Engineer: The target is the conjugal transfer protein TraA from Alphaproteobacteria, possibly just one domain of it: MPEGRHIDPDVRDQRAARALALEEETRSDRALRADRFVEDWTRHARRAAAFDRNGERWRGDEVREAMTGMAKSLERDPQLESLLRNRVKELGIRSSGGASLSHDLQNWLGLSRGRGLGR

The starting nanobody, numbered sequentially like the target, is: QVQLVESGGGLAKPGGSLRLSCVATGTDVSLNLVGWYRQAPGKDRELVAEITIFGSTDYADSVKGRFTISRDDAKNAVYLQMSDLKSEDTAVYYCNIFVIDTEGRGFGFIEYWGQGTRVTVSS

This is the structural model for those sequences.
């Protein structure tokens, strides 16, 4: 075999195209998960506020407990956590001085109980 | 200043239809969680339908399949198409915008409400 390894140019191009497609699918999946987290967080916040408004605070607390679980799940999902750090305002968080996003969200939950600013 | 103006309420017969409208000024309906609530006499205000910034919708069980929420971003408006109306749909209907505020308030949330539009369903 006088030549070294020789890869068909069409095979090389197909491999590169598949790699780029996989990278795009991975980015899209992470973006969708971040959007879903923001959507669920906001819906739950509204639901808790509605229970509090109707005098059913313990039902609001059940919703806030579920939201606590969402916040803590970020401790086990650093890729999602990283994406959400660029979107903290959508979650109701002002910039904090370095607390984990899980802790910031749990702090928000404590501050948000019965504190609707409706007009 | 945020203002929400509802319209489209009125008297309907059972099985009839109405289309409620909510036009917002001072905020963007496409960037917030928007919905319709209703309050019947002697009852608590209840969520009827909501639409998220991503376009996902959710409905109270009592109206699923009969009511449709939609949004027109160009008109900054939210609609509730009500079909197959029943007497139990009689209520004052309120437009609500829920903002999980970041604009300098930094904690909690803000809700904006319209003044309501009355729907009466009777034979």
């Amino acid at each position: 075999m006088p030549e070294g390894r020789h890869i068909d140019p069409d095979v090389r191009d197909q491999r590169a195209a598949r790699a780029l497609a996989l990278e795009e699918e991975t980015r899209s999946d992470r973006a969708l998960r971040a959007d879903r987290f923001v959507e669920d967080w906001t819906r739950h916040a509204r639901r808790a506020a509605a229970f509090d408004r109707n005098g059913e605070r313990w039902r609001g607390d059940e919703v806030r407990e579920a939201m606590t679980g969402m916040a803590k799940s970020l401790e086990r999902d650093p890729q999602l956590e990283s994406l959400l750090r660029n979107r903290v305002k959508e979650l109701g968080i002002r910039s904090s001085g370095g607390a984990s996003l899980s802790h910031d969200l749990q702090n928000w939950l404590g501050l948000s109980r019965g504190r609707g600013l409706g007009r | 200043q945020v203002q929400l103006v509802e319209s489209g309420g009125g008297l309907a017969k059972p099985g009839g239809s109405l289309r409620l409208s909510c036009v917002a000024t001072g905020t963007d309906v496409s960037l917030n969680l928007v919905g319709w609530y209703r309050q019947a006499p002697g009852k608590d205000r209840e969520l009827v339908a909501e639409i998220t910034i991503f376009g996902s919708t959710d409905y109270a069980d009592s109206v699923k399949g009969r009511f449709t929420i939609s949004r027109d971003d160009a008109k900054n408006a939210v609609y509730l198409q009500m079909s197959d109306l029943k007497s139990e749909d009689t209520a004052v209907y309120y437009c609500n915008i829920f903002v999980i505020d970041t604009e300098g308030r930094g904690f909690g949330f803000i809700e904006y409400w319209g003044q309501g539009t009355r729907v009466t369903v009777s034979s």

Analyst: Every structure, and every gain, loss or tie in binding, is a computed estimate rather than a measurement.

Engineer: The first swap is G108L, in the binder's CDR3. Gly108 makes a backbone hydrogen bond to the target's Trp108. Does G108L make the predicted association less stable?

Analyst: Yes, much less, and no reliable pose emerges. Leucine may crowd this close backbone approach or restrict the loop's shape. The starting design remains our template, the best so far.

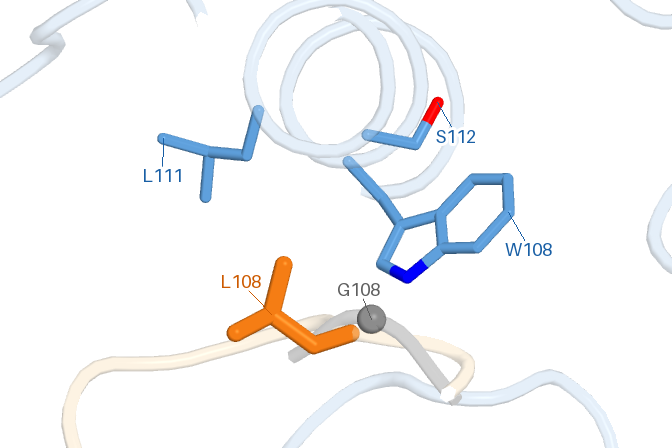
G108L beside target Trp108, Leu111 and Ser112, with the old side chain gray, the new one orange and target residues blue. The close-ups each come from a single predicted structure, whose polar contacts are dashed; the text follows the consensus of the predictions, so the two can differ.

Engineer: Next come L33Y and F54V. In CDR1, Leu33 rests against target Thr42, Arg43 and Arg46, with a backbone hydrogen bond to Arg46. In CDR2, Phe54 lies on target Asp35 and Glu39. How does affinity respond?

Analyst: Predicted affinity falls sharply, and the binder's placement becomes uncertain. Tyrosine may be too bulky, or valine too short to cover the helix, but this step cannot separate the two.

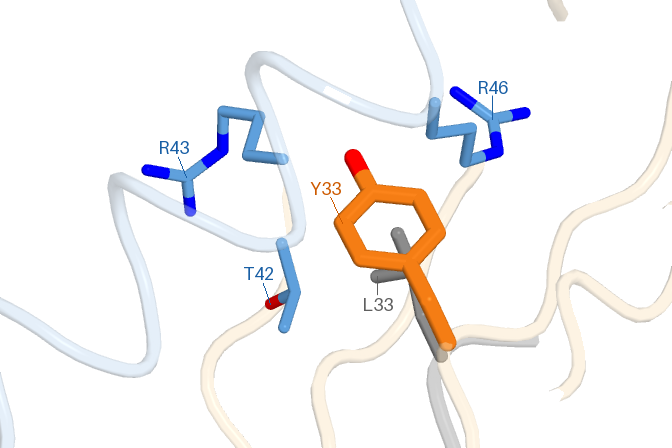
L33Y with target Thr42, Arg43 and Arg46.

Engineer: Gly106 in CDR3 only grazes target Gly92, Ile93 and Arg94. Is G106N likely to strengthen binding?

Analyst: No, it probably weakens it greatly. There is no trustworthy pose, and such faint original contacts don't explain the loss. The template stays.

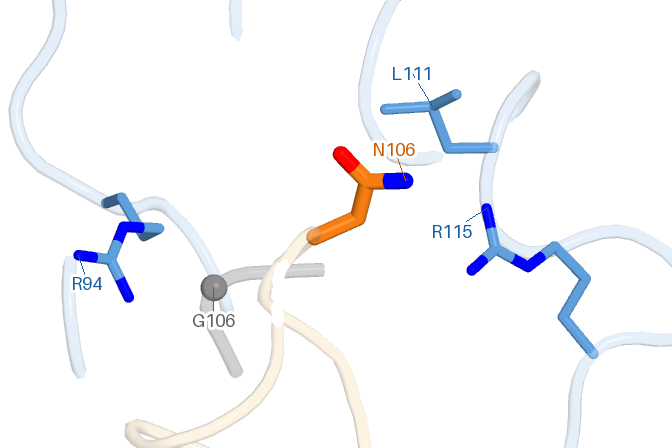
G106N laid onto the template's pose, near target Arg94, Leu111 and Arg115.

Engineer: Glu50 in CDR2 forms salt bridges with target Arg43, Arg46 and Arg47, while Phe98 in CDR3 sits against target Thr42, Ala45 and Arg46. Do E50D and F98I together hurt binding?

Analyst: Yes, they are predicted to hurt it badly, leaving no convincing pose. Aspartate keeps the charge but may not reach the arginines, and isoleucine lacks the ring's flat face. Either could be responsible.

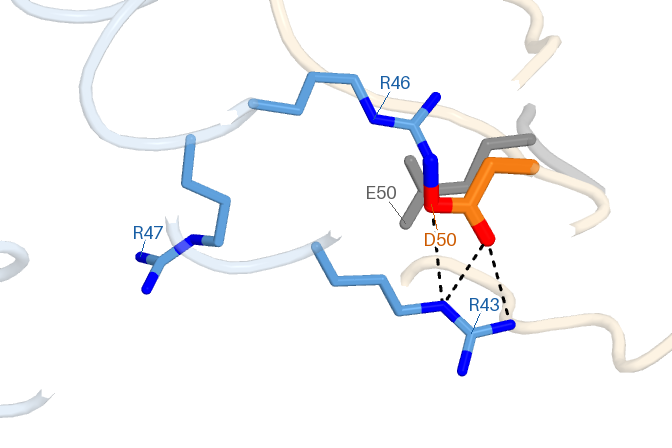
E50D with target Arg43, Arg46 and Arg47.

Engineer: Gly35 in CDR1 just brushes target Arg46. Is binding worse or better with G35N?

Analyst: Better, by the prediction, so this becomes the template. Asn35 also only brushes Arg46, but the binder's framework Leu47 now leans on that arginine. Meanwhile the binder's Glu50 and Asp58 lose their salt bridges to target Arg47, and its Asn96 loses a hydrogen bond to Arg46. These contacts don't readily explain a gain, though asparagine may help position its neighbors.

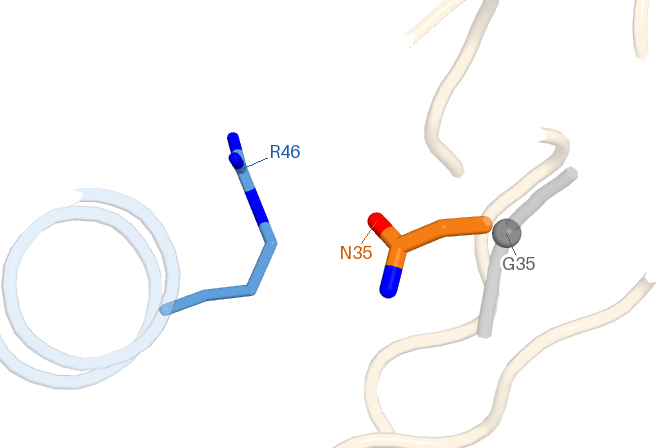
G35N beside target Arg46.

Engineer: Now I53M and I100P. Ile53 in CDR2 has no lasting target contact, and Ile100 in CDR3 touches target Thr42, Leu91 and Trp108. Does the pair make association less stable?

Analyst: No, the modelled association becomes more stable, and both swaps join the template. The pose shifts, with Met53 reaching target Thr42 and Pro100 meeting target Glu90. The binder's Phe109 leaves target Ala49 for Trp41, Thr42 and Ala45. Methionine's reach or proline's stiffening of the loop could favor this arrangement, but neither is tested alone.

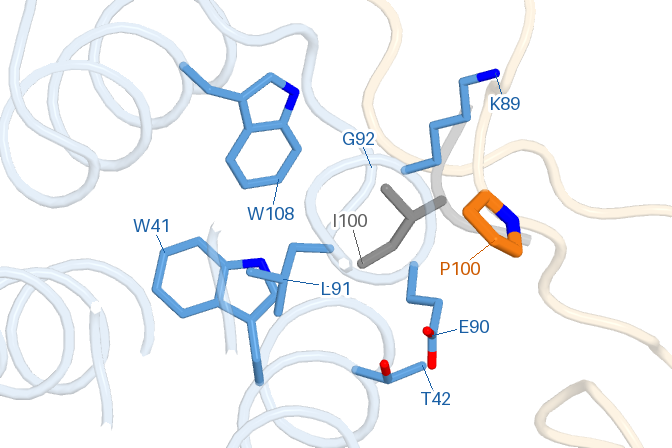
I100P amid target Trp41, Thr42, Glu90, Leu91 and Trp108.

Engineer: Ser56 in CDR2 hydrogen-bonds to target Glu39. What does S56T do to affinity?

Analyst: It has no discernible effect on computed affinity. Threonine makes the same hydrogen bond, so the hydroxyl is probably what counts, with the extra methyl adding little. The template keeps serine.

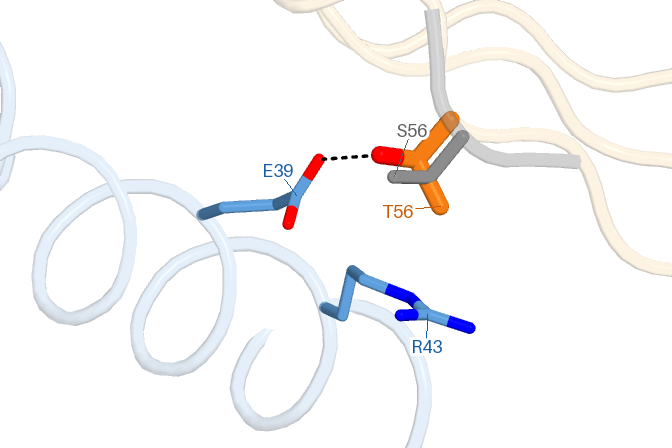
S56T with target Glu39 and Arg43.

Engineer: Back to the binder's Phe98, which covers target Thr42, Ala45 and Arg46. Is F98L likely to strengthen binding?

Analyst: No, it probably weakens it. Leucine holds on to Arg46 but loses Thr42 and Ala45. Farther off, framework Asp44 and Trp113 part from target Asn54 and Arg53, respectively. The smaller side chain seems unable to span this stretch of helix, so Phe98 stays.

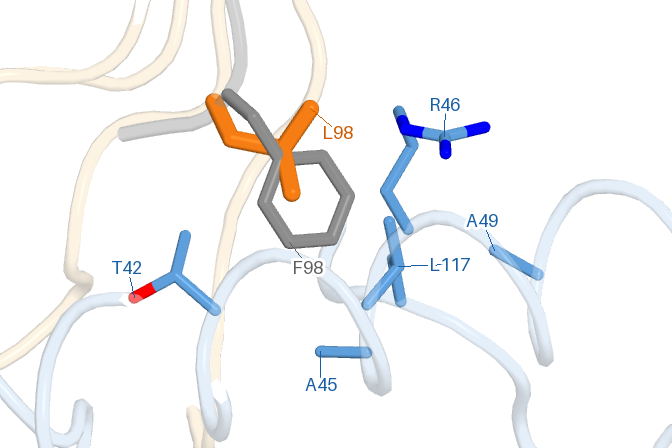
F98L with target Thr42, Ala45 and Arg46.

Engineer: In CDR3, Pro100 touches target Glu90, and Phe109 nestles among target Trp41, Thr42, Ala45 and Leu91. Do P100D and F109W hurt binding?

Analyst: Yes, severely in the prediction, with no dependable pose. Aspartate could be repelled by Glu90 and would loosen the loop, while tryptophan could overfill the phenylalanine's niche. I can't divide the blame between them.

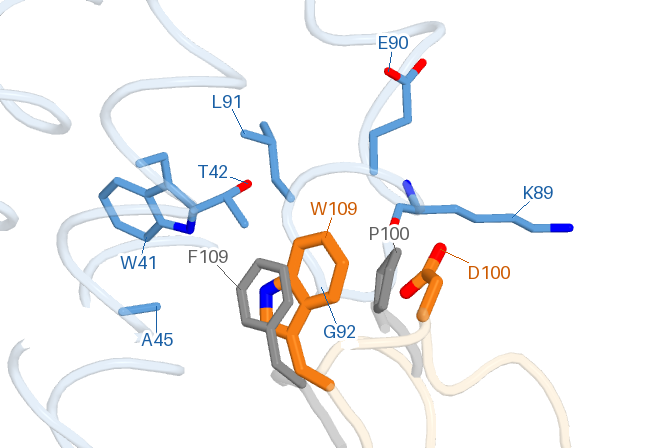
P100D and F109W laid onto the template's pose, near target Trp41, Thr42, Ala45, Glu90 and Leu91.

Engineer: The binder's Leu33 still lies on target Thr42, Arg43 and Arg46, and its Phe54 on target Asp35 and Glu39. Is binding worse or better with L33Q and F54R?

Analyst: It is predicted to be far worse. Arg54 keeps those contacts and forms a salt bridge with Asp35, but it also comes near the positively charged target Arg36. Gln33 hardly reaches leucine's former partners. The binder's Glu50 gains packing on Arg43, yet its Thr52 loses that contact, Met53 leaves Thr42, and Ser56 loses its bond to Glu39. The new salt bridge apparently cannot offset the looser fit, whichever swap causes it.

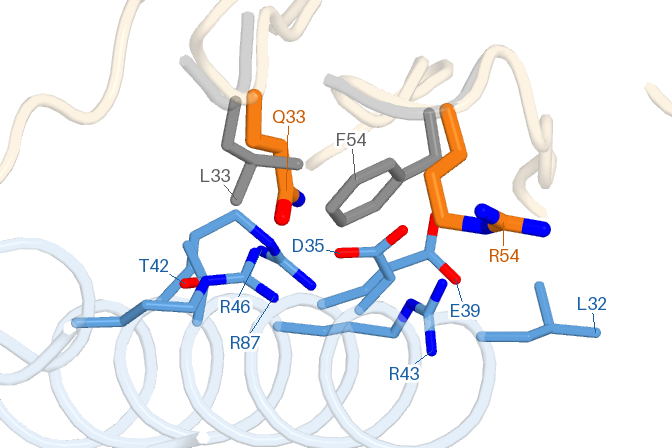
L33Q and F54R with target Asp35, Glu39, Thr42, Arg43 and Arg46.

Engineer: Take the binder's Phe98 again, against target Thr42, Ala45 and Arg46. Does F98Y make association less stable?

Analyst: Yes, the computed association is far less stable, and no pose can be trusted. Tyrosine adds only a hydroxyl, which may lack room or a hydrogen-bond partner here. Taken with the leucine result, this suggests a site closely fitted to phenylalanine.

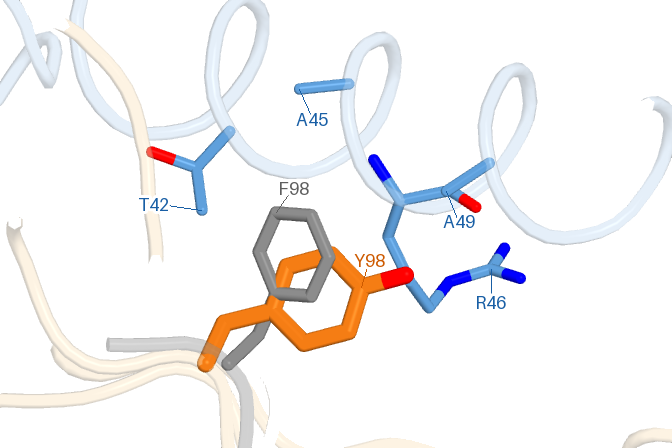
F98Y laid onto the template's pose, beside target Thr42, Ala45, Arg46 and Ala49.

Engineer: Thr102 in CDR3 rests on target Lys89, and Phe109 on target Trp41, Thr42, Ala45 and Leu91. How do T102S and F109G affect affinity?

Analyst: Expected affinity drops steeply, and the binder finds no clear placement. Glycine removes a whole ring from a largely hydrophobic patch, which looks more costly than serine's missing methyl, although the pairing leaves that unproven.

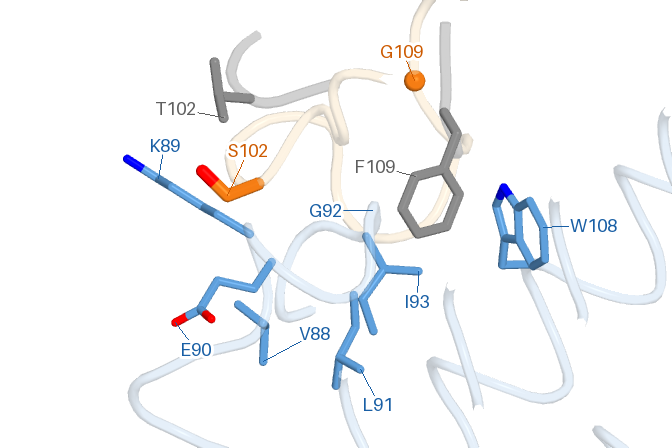
T102S and F109G laid onto the template's pose, near target Lys89, Glu90, Leu91 and Trp108.

Engineer: Consider L33G with T102E. The binder's Leu33 contacts target Thr42, Arg43 and Arg46, and its Thr102 contacts target Lys89. Is this likely to strengthen binding?

Analyst: No, it probably weakens it a great deal. Glutamate might in principle pair with Lys89, but no reliable pose supports that. Glycine strips away leucine's packing, a plausible cause, though each Leu33 replacement so far has come with another swap.

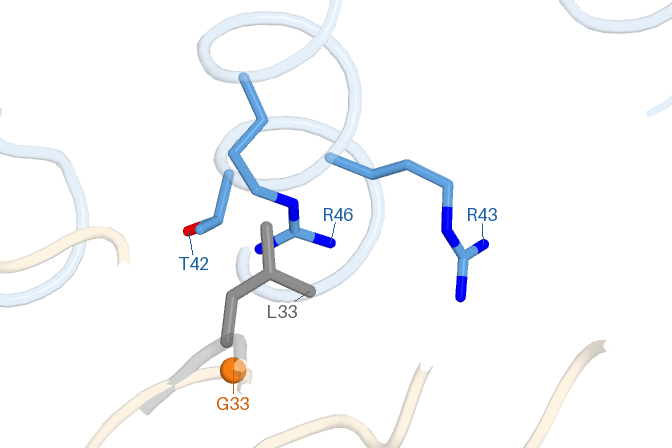
L33G with target Thr42, Arg43 and Arg46.

Engineer: The template's Asn35 makes only glancing contact with target Arg46. Does reverting it with N35G hurt binding?

Analyst: Yes, predicted binding suffers. Gly35 has no persistent target contact. In CDR3, Phe107 gains contact with target Leu111, Gly108 a backbone hydrogen bond with target Gly92, and Phe109 contact with target Trp108, none of which explains a loss. Asparagine is favored in both comparisons, perhaps because it supports the binder's own structure, and it stays.

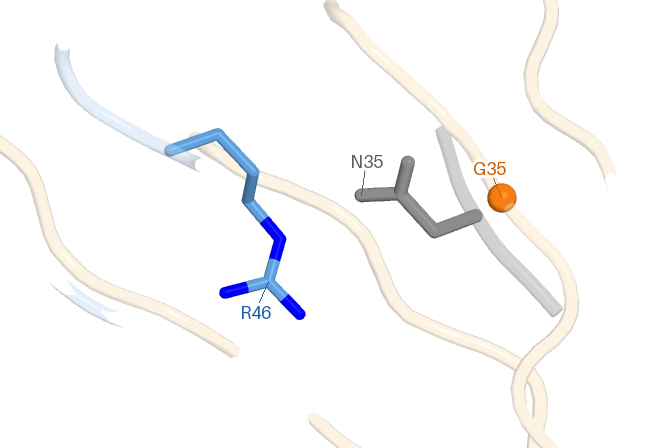
N35G beside target Arg46.

Engineer: In CDR3, Gly106 now makes a backbone hydrogen bond to target Arg115, and Phe107 lies against the same arginine. Is binding worse or better with G106I and F107T?

Analyst: Better in the model, and both enter the template. Ile106 takes over the packing on Arg115, and its backbone bonds to target Arg119. Thr107 hydrogen-bonds to the backbone of target Gly92, rests on target Arg94, and uses its own backbone to bond to target Trp108. The binder's Thr102 gains contact with target Gly92 and Ile93 and a backbone bond to Arg94, while Phe109 lets go of target Thr42.

The pair seems to fasten CDR3 along the target's loop, though neither swap can claim the gain alone. It also shows that position 106 can accept a side chain in this setting, despite the earlier asparagine result.

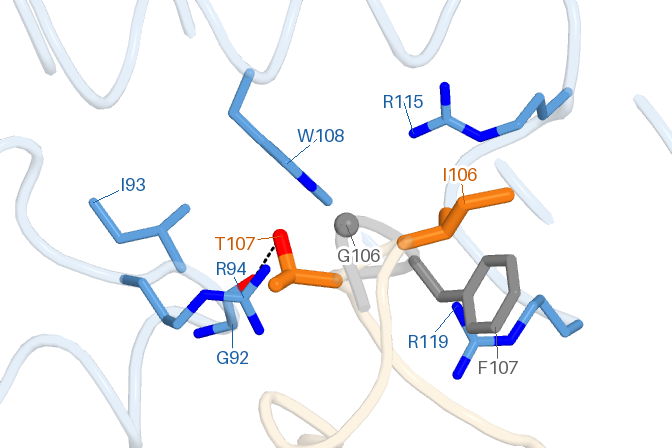
G106I and F107T with target Gly92, Arg94, Trp108, Arg115 and Arg119.

Engineer: Which design comes out best overall?

Analyst: This last template, carrying G35N, I53M, I100P, G106I and F107T. It is predicted to bind far better than the start, with a confidently modelled interface: QVQLVESGGGLAKPGGSLRLSCVATGTDVSLNLVNWYRQAPGKDRELVAEITMFGSTDYADSVKGRFTISRDDAKNAVYLQMSDLKSEDTAVYYCNIFVPDTEGRITGFIEYWGQGTRVTVSS

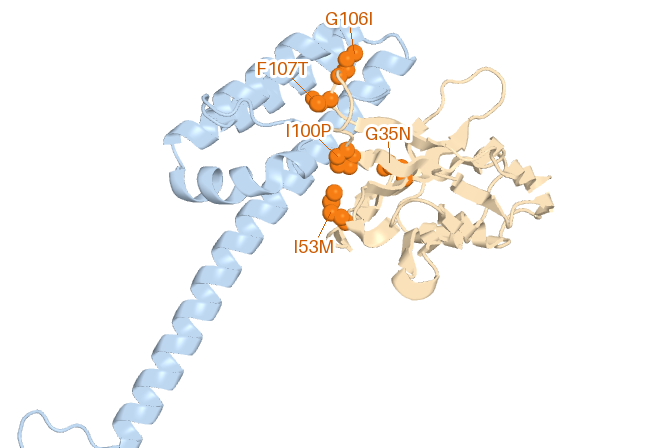
The whole final complex, with the target pale blue, the binder pale orange and the side chains that differ from the start as orange spheres.

Engineer: So what does this target want from a binder?

Analyst: Along the target helix from Asp35 to Arg53, the predictions favor closely fitted nonpolar side chains with polar partners alongside. The clearest case is the binder's Phe98, over target Thr42, Ala45 and Arg46. Its Leu33, Phe54 and Phe109 also look worth keeping, though that evidence comes from paired swaps. The binder's Glu50 and Glu111 complement the helix's arginines, and either serine or threonine at 56 can serve target Glu39. Asparagine is preferred to glycine at binder position 35, and Met53 with Pro100 is favored as a pair.

At the target's Gly92 to Arg94 loop and its tail around Arg115 and Arg119, the predictions favor a CDR3 that offers backbone hydrogen bonds. That means glycine at 108, with the hydrophobic Ile106 beside the small, polar Thr107.

They argue against leucine at binder position 108, asparagine at 106, and leucine or tyrosine at 98. They also discourage resizing Leu33 or Phe109, or giving up snug packing for the sake of a new salt bridge.